Engineer: What surface does this minibinder cover? The target is a CoA-binding domain-containing protein from the Bacteroidota/Chlorobiota group, possibly just one domain of it.

Target sequence: MNSYKEKVDAFLNCKSIAVTGVSRKAGTAVGNPIYQKFKSAGYNVYPVNPKAEIVEGDKCYHNLKSISPKVEAVMICTNPKDSLEVVKECKELGIEKVWFHNTMGSGSYSEDAAEFCRQNGIAAIESGCPMMHISPDFGHKCIHFVLNFFGKLKN

Starting binder: DDREEIITLMFLIIEAYMNGDEESLRFYARELREIVYRTGDEPYDLVLEFADEMEYEFEKKYLN

Backbone model:
Amino acid sequence: MNSYKEKVDAFLNCKSIAVTGVSRKAGTAVGNPIYQKFKSAGYNVYPVNPKAEIVEGDKCYHNLKSISPKVEAVMICTNPKDSLEVVKECKELGIEKVWFHNTMGSGSYSEDAAEFCRQNGIAAIESGCPMMHISPDFGHKCIHFVLNFFGKLKN
Amino acid sequence: DDREEIITLMFLIIEAYMNGDEESLRFYARELREIVYRTGDEPYDLVLEFADEMEYEFEKKYLN
């Protein structure tokens, strides 16, 4: 089973993760604090933005294929219209775990991208945020409570 | 319809908490309580507790 919890556990057991949807400007994109949370938690984490060279003081990669060796999982924080292109690149590279950020707004979830994942053997987490699970602050504990109480943490 | 409004208000309260915005937090907490009392639905007692806890934690973090 399981589903949501099992997918989250499997994702967080990966050692290398790419985070898409990061920004050159600190404080403007949800991807940046998520990238920093993974980094501080000891992951091999790689920020991805096709138009940036440096994010949060670190080398930024323009696409998933430029990361070597390939990452085990992808945290998707891009605009939902871009999520399908990201998961298509995942399929090309054999990356089989993705997480669509999706908490207090539309986030990065796209039905087309999620359907692509289902059709192509990519395990997709369609809701929530890693910051609800990795040493969460009070705000993310509250987000987790609301999403869980109203049955929004499904797959 | 009340369910979605409750969810929206709960997220607005969380956002106000994270931003240190007391005026918005108090306003949305009052609006949330008014909807819950209007519905009279017992399963929403946890939503009233949520509102109380958010105001308490706001005071603890941001106010002396």

Analyst: It covers a largely hydrophobic helical stretch, from target F138 to F150, with M104 and K152 on nearby loops. Binder helix 1 lays I7, M10, F11 and I14 along it, while helix 3 meets the rings of F138, F145, F149 and F150. Residues numbered above 100 always belong to the target. All structures and outcomes here come from comparing computed models, and none is measured.

Engineer: What does the first trial, M10V/E57V, do?

Analyst: It is predicted to weaken binding greatly. Originally, M10 lies against target F145, V146 and F150, and E57 against F138. The variant cannot be placed reliably. Valine may be too short to reach those partners, but neither replacement can be blamed individually.

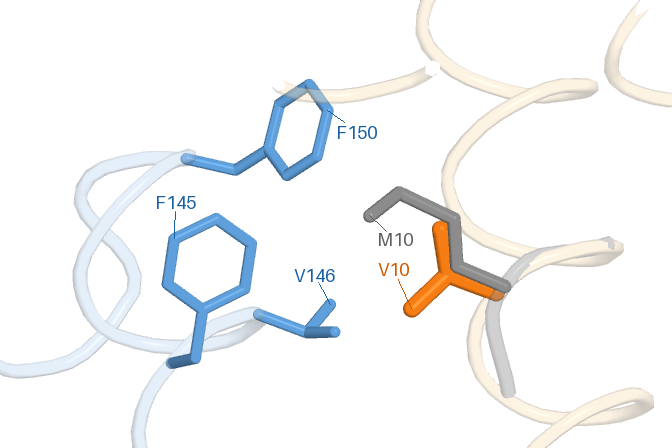
M10V laid onto the earlier pose near target F145, V146 and F150, with the old side chain gray, the new one orange and target residues blue. The close-ups each come from a single predicted structure, whose polar contacts are dashed; the text goes by what most predictions agree on, which may be fewer bonds.

Engineer: And F11E/Y17Q, also from the starting design?

Analyst: That is computed to be unfavorable. F11 covers target M104, V146 and L147, whereas E11 hydrogen-bonds to T103 and the G105 backbone in a shifted pose. Q17 loses the tyrosine's contact with F138, and binder R3 loses its hydrogen bond to the F150 backbone. The new polar bonds apparently don't repay these losses.

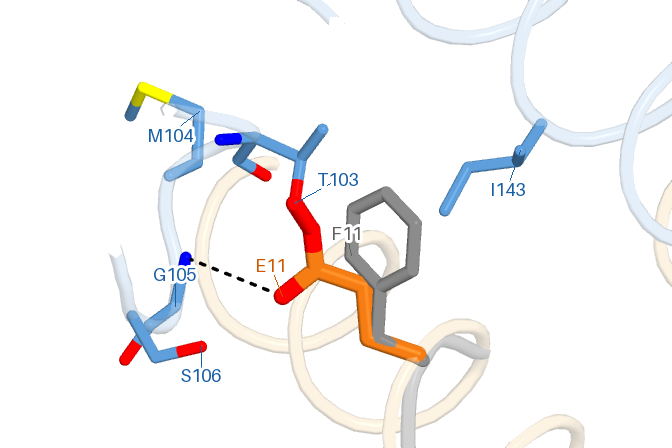
F11E near target T103, M104 and G105, with the old binder laid onto the new pose.

Engineer: How does I6Q/I14V fare?

Analyst: Predicted binding is far weaker. I6 only grazes target F150, while I14 sits against C142 and I143. With no dependable pose for the variant, shortening the well-engaged I14 is a plausible but unproven cause.

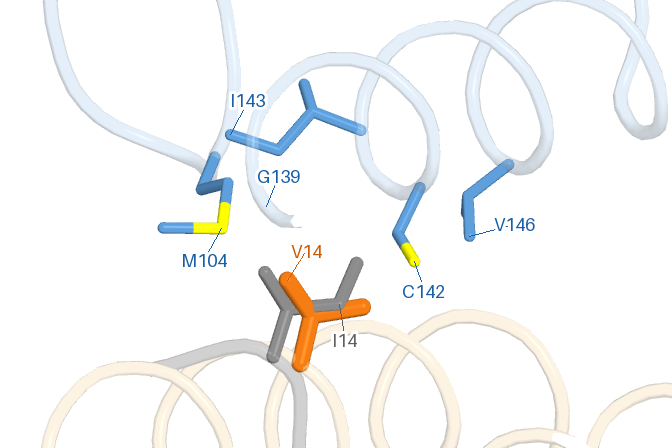
I14V beside target M104, C142 and I143.

Engineer: What about M10I/F11I?

Analyst: The pair is computed to be strongly unfavorable. M10 and F11 both meet target V146, and the variant has no trustworthy placement. Isoleucine is hydrophobic too, but branches close to the backbone, so shape and reach probably matter here.

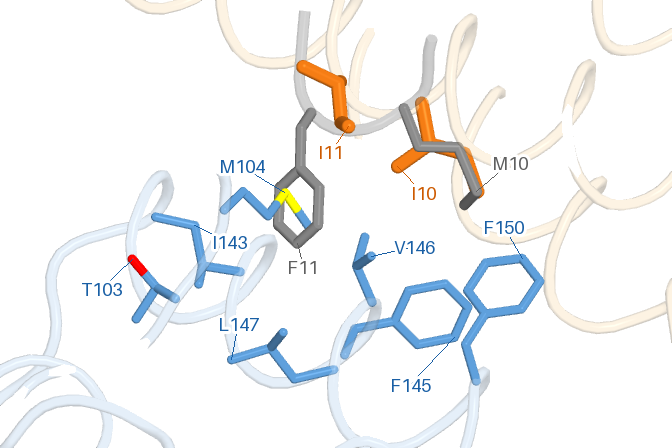
M10I/F11I among target M104, F145, V146, L147 and F150.

Engineer: What happens with R3H/E53Q?

Analyst: It is predicted to weaken binding sharply. R3 rests on target F150 and hydrogen-bonds to its backbone, while E53 just brushes F138. Histidine may lack the reach for that bond, though the new pose is too uncertain to tell.

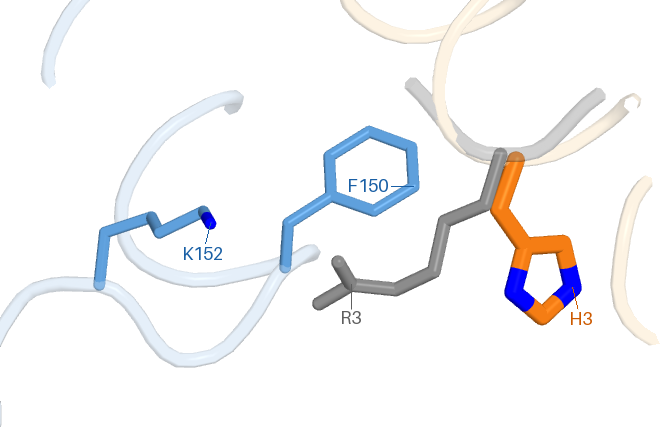
R3H next to target F150 and K152.

Engineer: And E4R/E57M?

Analyst: This trial is computed to be very unfavorable. E4 lies at the fringe of target K152, and E57 leans on F138. Arginine could repel the lysine, but no reliable pose emerges, and the effect of E57M can't be separated.

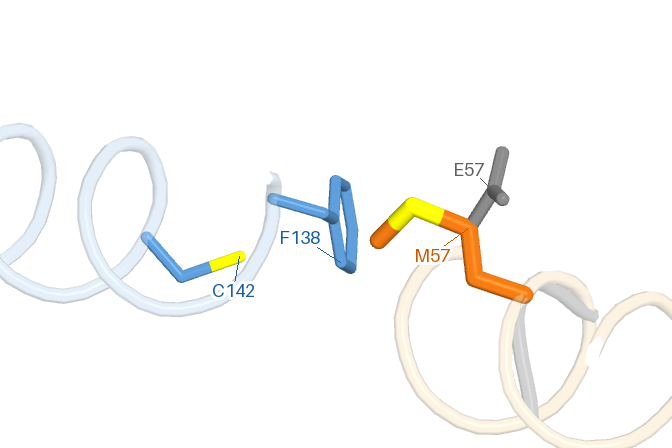
E57M laid onto the earlier pose, near target F138 and C142.

Engineer: What does L46R do?

Analyst: It is predicted to strengthen binding, and becomes the baseline, the design that further replacements build on. On helix 3, L46 touches target F149, while R46 reaches F145 as well. Arginine's long chain and flat charged tip can lie against aromatic rings, which may explain the gain.

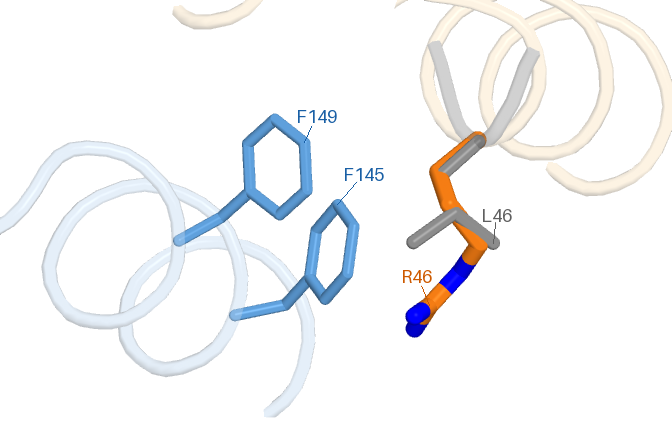
L46R beside target F145 and F149.

Engineer: How does E15R/P43V compare with that baseline?

Analyst: It is computed to be favorable, so both replacements carry forward with L46R. E15 has no stable target partner, whereas R15 skims M104. Position 43 grazes target F149 either way, and binder E4 loses a salt bridge with K152. These contacts don't explain the improvement.

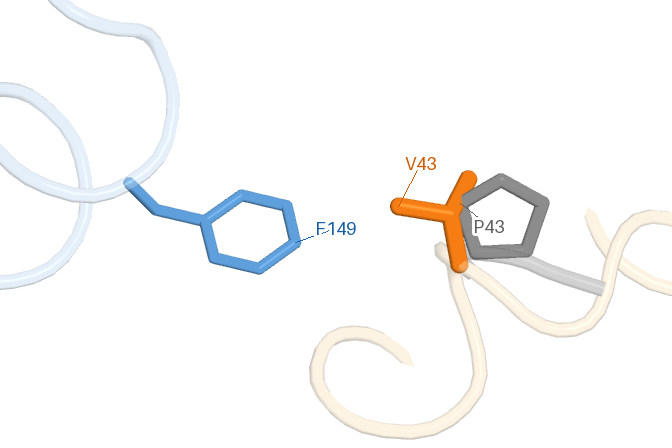
P43V near target F149.

Engineer: What about F11L by itself?

Analyst: Binding is predicted to weaken. Leucine still meets target M104, V146 and L147, and the E4 salt bridge returns, but binder M10 loses F145 and E53 loses F138. Phenylalanine's broader face may fill this site better and seat the neighboring residues.

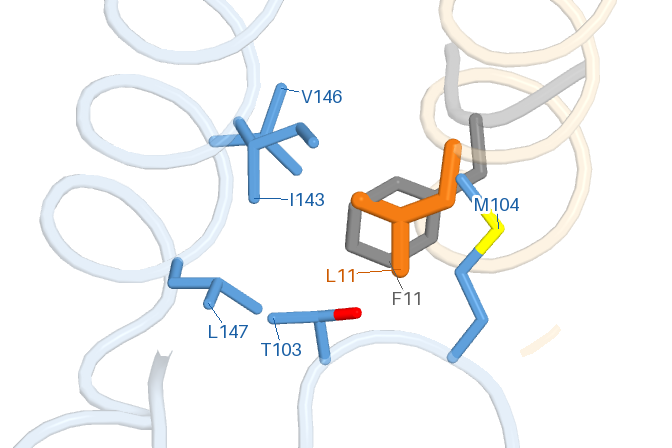
F11L among target M104, V146 and L147.

Engineer: And the combination I7Q/F11L?

Analyst: It too is computed to be unfavorable against the baseline. Q7 keeps isoleucine's contact with target F150 and adds K152, but L11 retains only V146, letting go of M104 and L147. Since F11L loses on its own, this trial says little against glutamine at position 7.

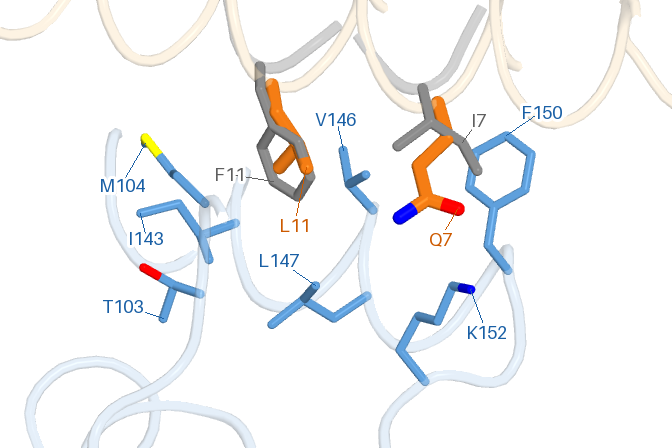
I7Q/F11L with target M104, V146, L147, F150 and K152.

Engineer: What comes of M54W/E57L?

Analyst: A large predicted weakening. M54 nestles against target F138 and C142, with E57 also on F138, and the variant finds no convincing pose. Rigid, bulky tryptophan might crowd a space that flexible methionine fits, although E57L could contribute.

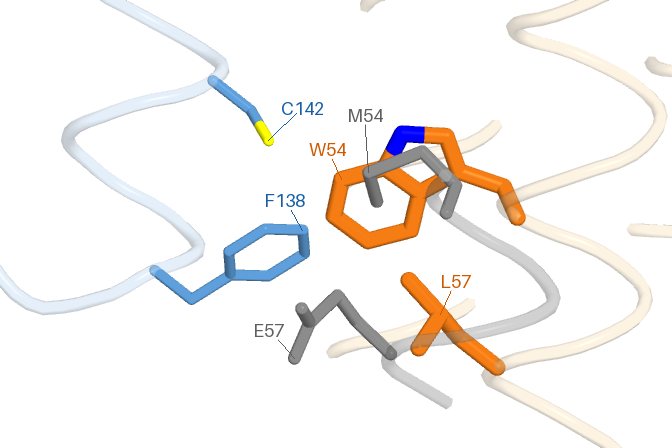
M54W/E57L beside target F138 and C142.

Engineer: How about E53Y/E57Y?

Analyst: That pair is predicted to weaken binding. In the baseline, both glutamates lie against target F138. Y57 keeps that contact, while Y53 has no lasting partner. Offering aromatic rings to an aromatic target residue doesn't guarantee better packing.

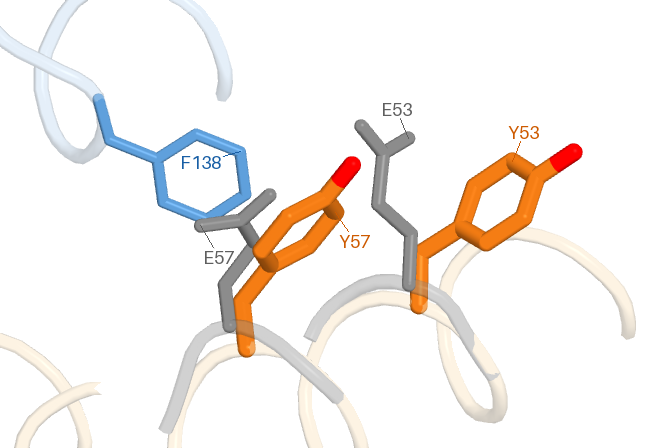
E53Y/E57Y around target F138.

Engineer: What does the single replacement I14M do?

Analyst: It is computed to be strongly unfavorable. Methionine keeps isoleucine's contacts with target M104, C142 and I143 and even adds V146, so the contacts don't account for the loss. Perhaps this site needs isoleucine's particular size and stiff, branched shape, which would also fit the trial containing I14V.

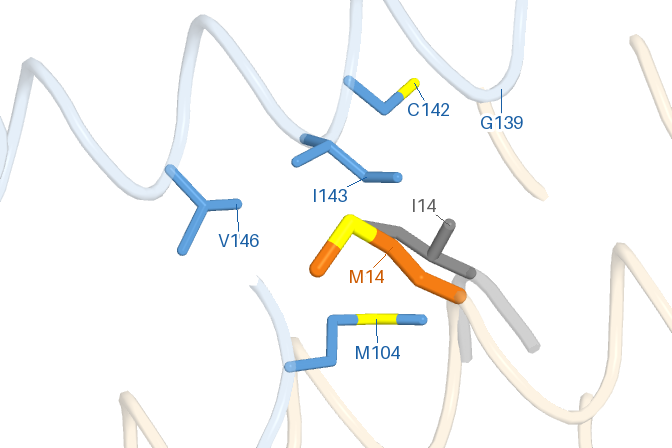
I14M among target M104, C142, I143 and V146.

Engineer: And M10Y?

Analyst: Predicted binding weakens markedly. M10 spans target F145, V146 and F150, whereas tyrosine touches only V146. A flexible, unbranched chain seems to fit between the target's rings, consistent with the earlier pairs that put valine or isoleucine here.

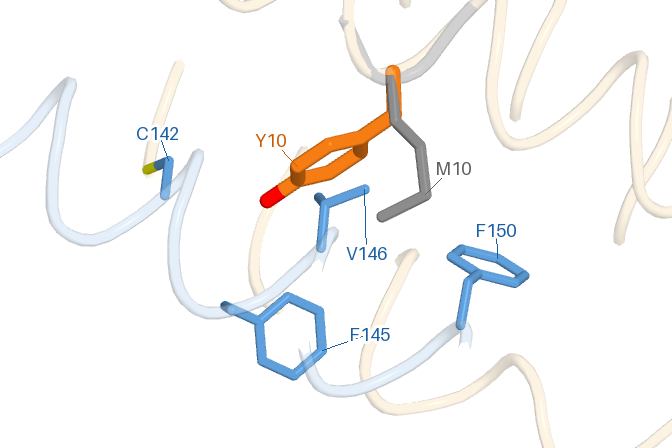
M10Y beside target F145, V146 and F150.

Engineer: Where does F11A/E53V land?

Analyst: It is computed to be unfavorable. A11 keeps target M104 but gives up phenylalanine's contacts with V146 and L147. V53 stays on F138, as glutamate does. Removing the ring is the likelier cause, though this trial doesn't isolate it.

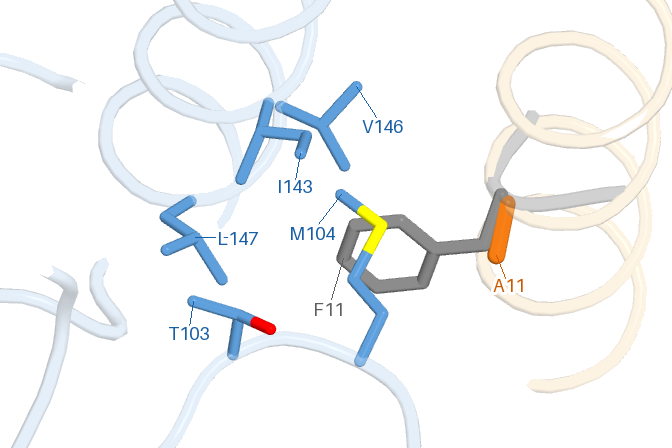
F11A near target M104, V146 and L147.

Engineer: What about V43I/E53D?

Analyst: Predicted binding is essentially unchanged, and the baseline stays. Isoleucine, like valine, only brushes target F149. The shorter D53 nearly loses glutamate's contact with F138, suggesting that this contact contributes little.

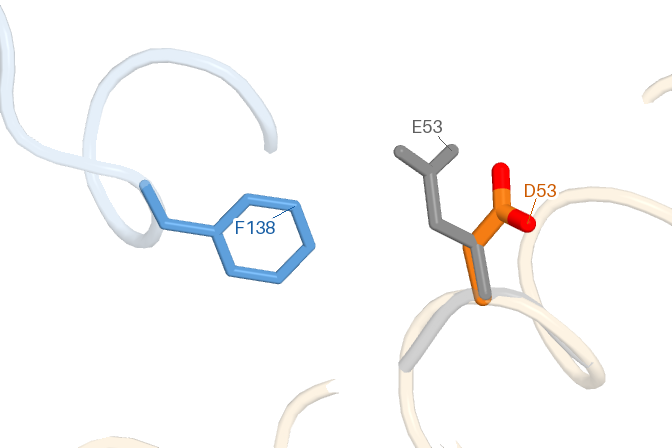
E53D next to target F138.

Engineer: How does F11W/M54Y turn out?

Analyst: It is predicted to weaken binding severely. W11 keeps target M104, V146 and L147 and adds I143, while Y54 keeps F138 and C142. The contacts alone give no explanation, though either larger side chain might strain the fit.

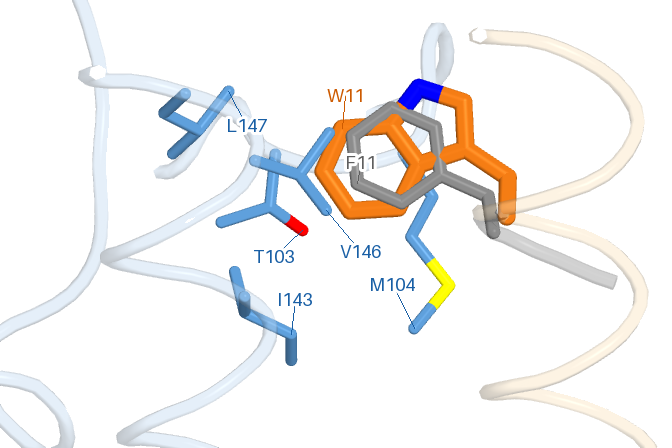
F11W among target M104, I143, V146 and L147.

Engineer: And I7R/F50Q?

Analyst: This is computed to be favorable, and both replacements join the baseline. R7 keeps isoleucine's contact with target F150 and reaches K152, despite their like charges. Q50 stays on F145 but loses phenylalanine's contact with C142. Elsewhere, binder I6 gains F150, and V43 and Y44 gain F149, while R3 loses its backbone hydrogen bond and M10 loses F150. R3 also no longer sits close to the positive K152. The benefit may come from this resettling, and neither replacement can take sole credit.

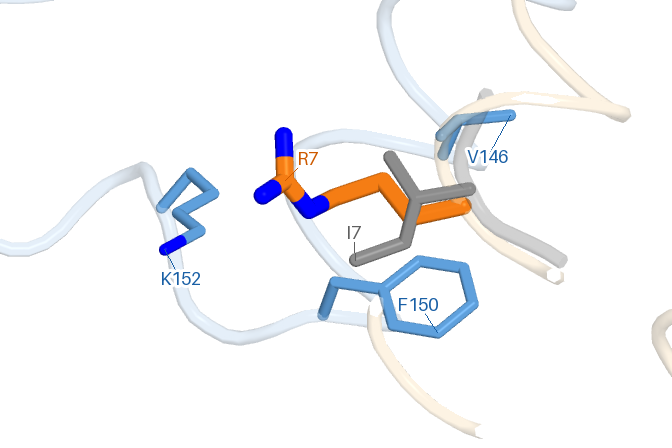
I7R beside target V146, F150 and K152.

Engineer: What does R7M/E53L do from there?

Analyst: It is computed to be about neutral, so the baseline holds. M7 touches target F150 and K152 as arginine does, without the like charge, and L53 takes glutamate's place on F138. Binder M10 loses F145. Either charge matters little at these positions or opposing effects cancel.

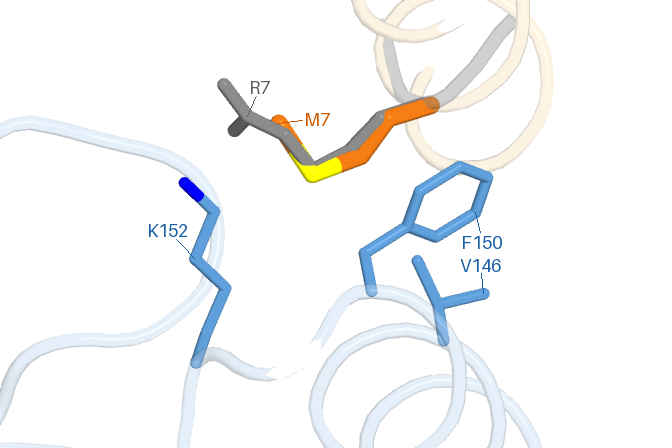
R7M near target V146, F150 and K152.

Engineer: Which design is best overall?

Analyst: The one carrying I7R/E15R/P43V/L46R/F50Q. It is predicted to bind far more strongly than the start, with a confidently modelled interface.

Final binder: DDREEIRTLMFLIIRAYMNGDEESLRFYARELREIVYRTGDEVYDRVLEQADEMEYEFEKKYLN

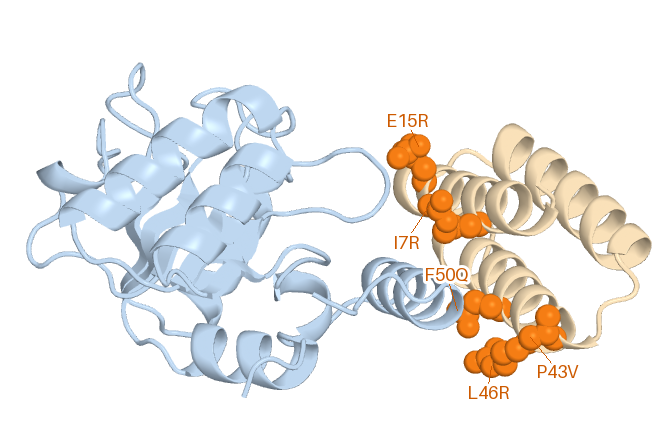
The final complex, with the target pale blue, the binder pale orange and side chains that differ from the start as orange spheres.

Engineer: So what does this target want from a binder?

Analyst: The predictions favor a closely fitted hydrophobic center on helix 1: flexible M10 against target F145 and V146, aromatic F11 across M104, V146 and L147, and branched I14 against M104, C142, I143 and V146. A single replacement at each of these positions is computed to be unfavorable. They also favor keeping binder Y17, M54 and E57 around target F138, and R3 on F150, though that evidence comes only from pairs.

Around that center, the predictions favor long polar side chains, most clearly R46 against target F145. R7 on F150, Q50 on F145 and R15, which ends up hydrogen-bonded to the M104 backbone, each arrive in a favorable pair, as does the small hydrophobic V43 on F149. Position 53 appears fairly tolerant. What the predictions discourage is shrinking, enlarging or reshaping the central side chains, or adding bulky rings around target F138, even when the contacts seem to survive.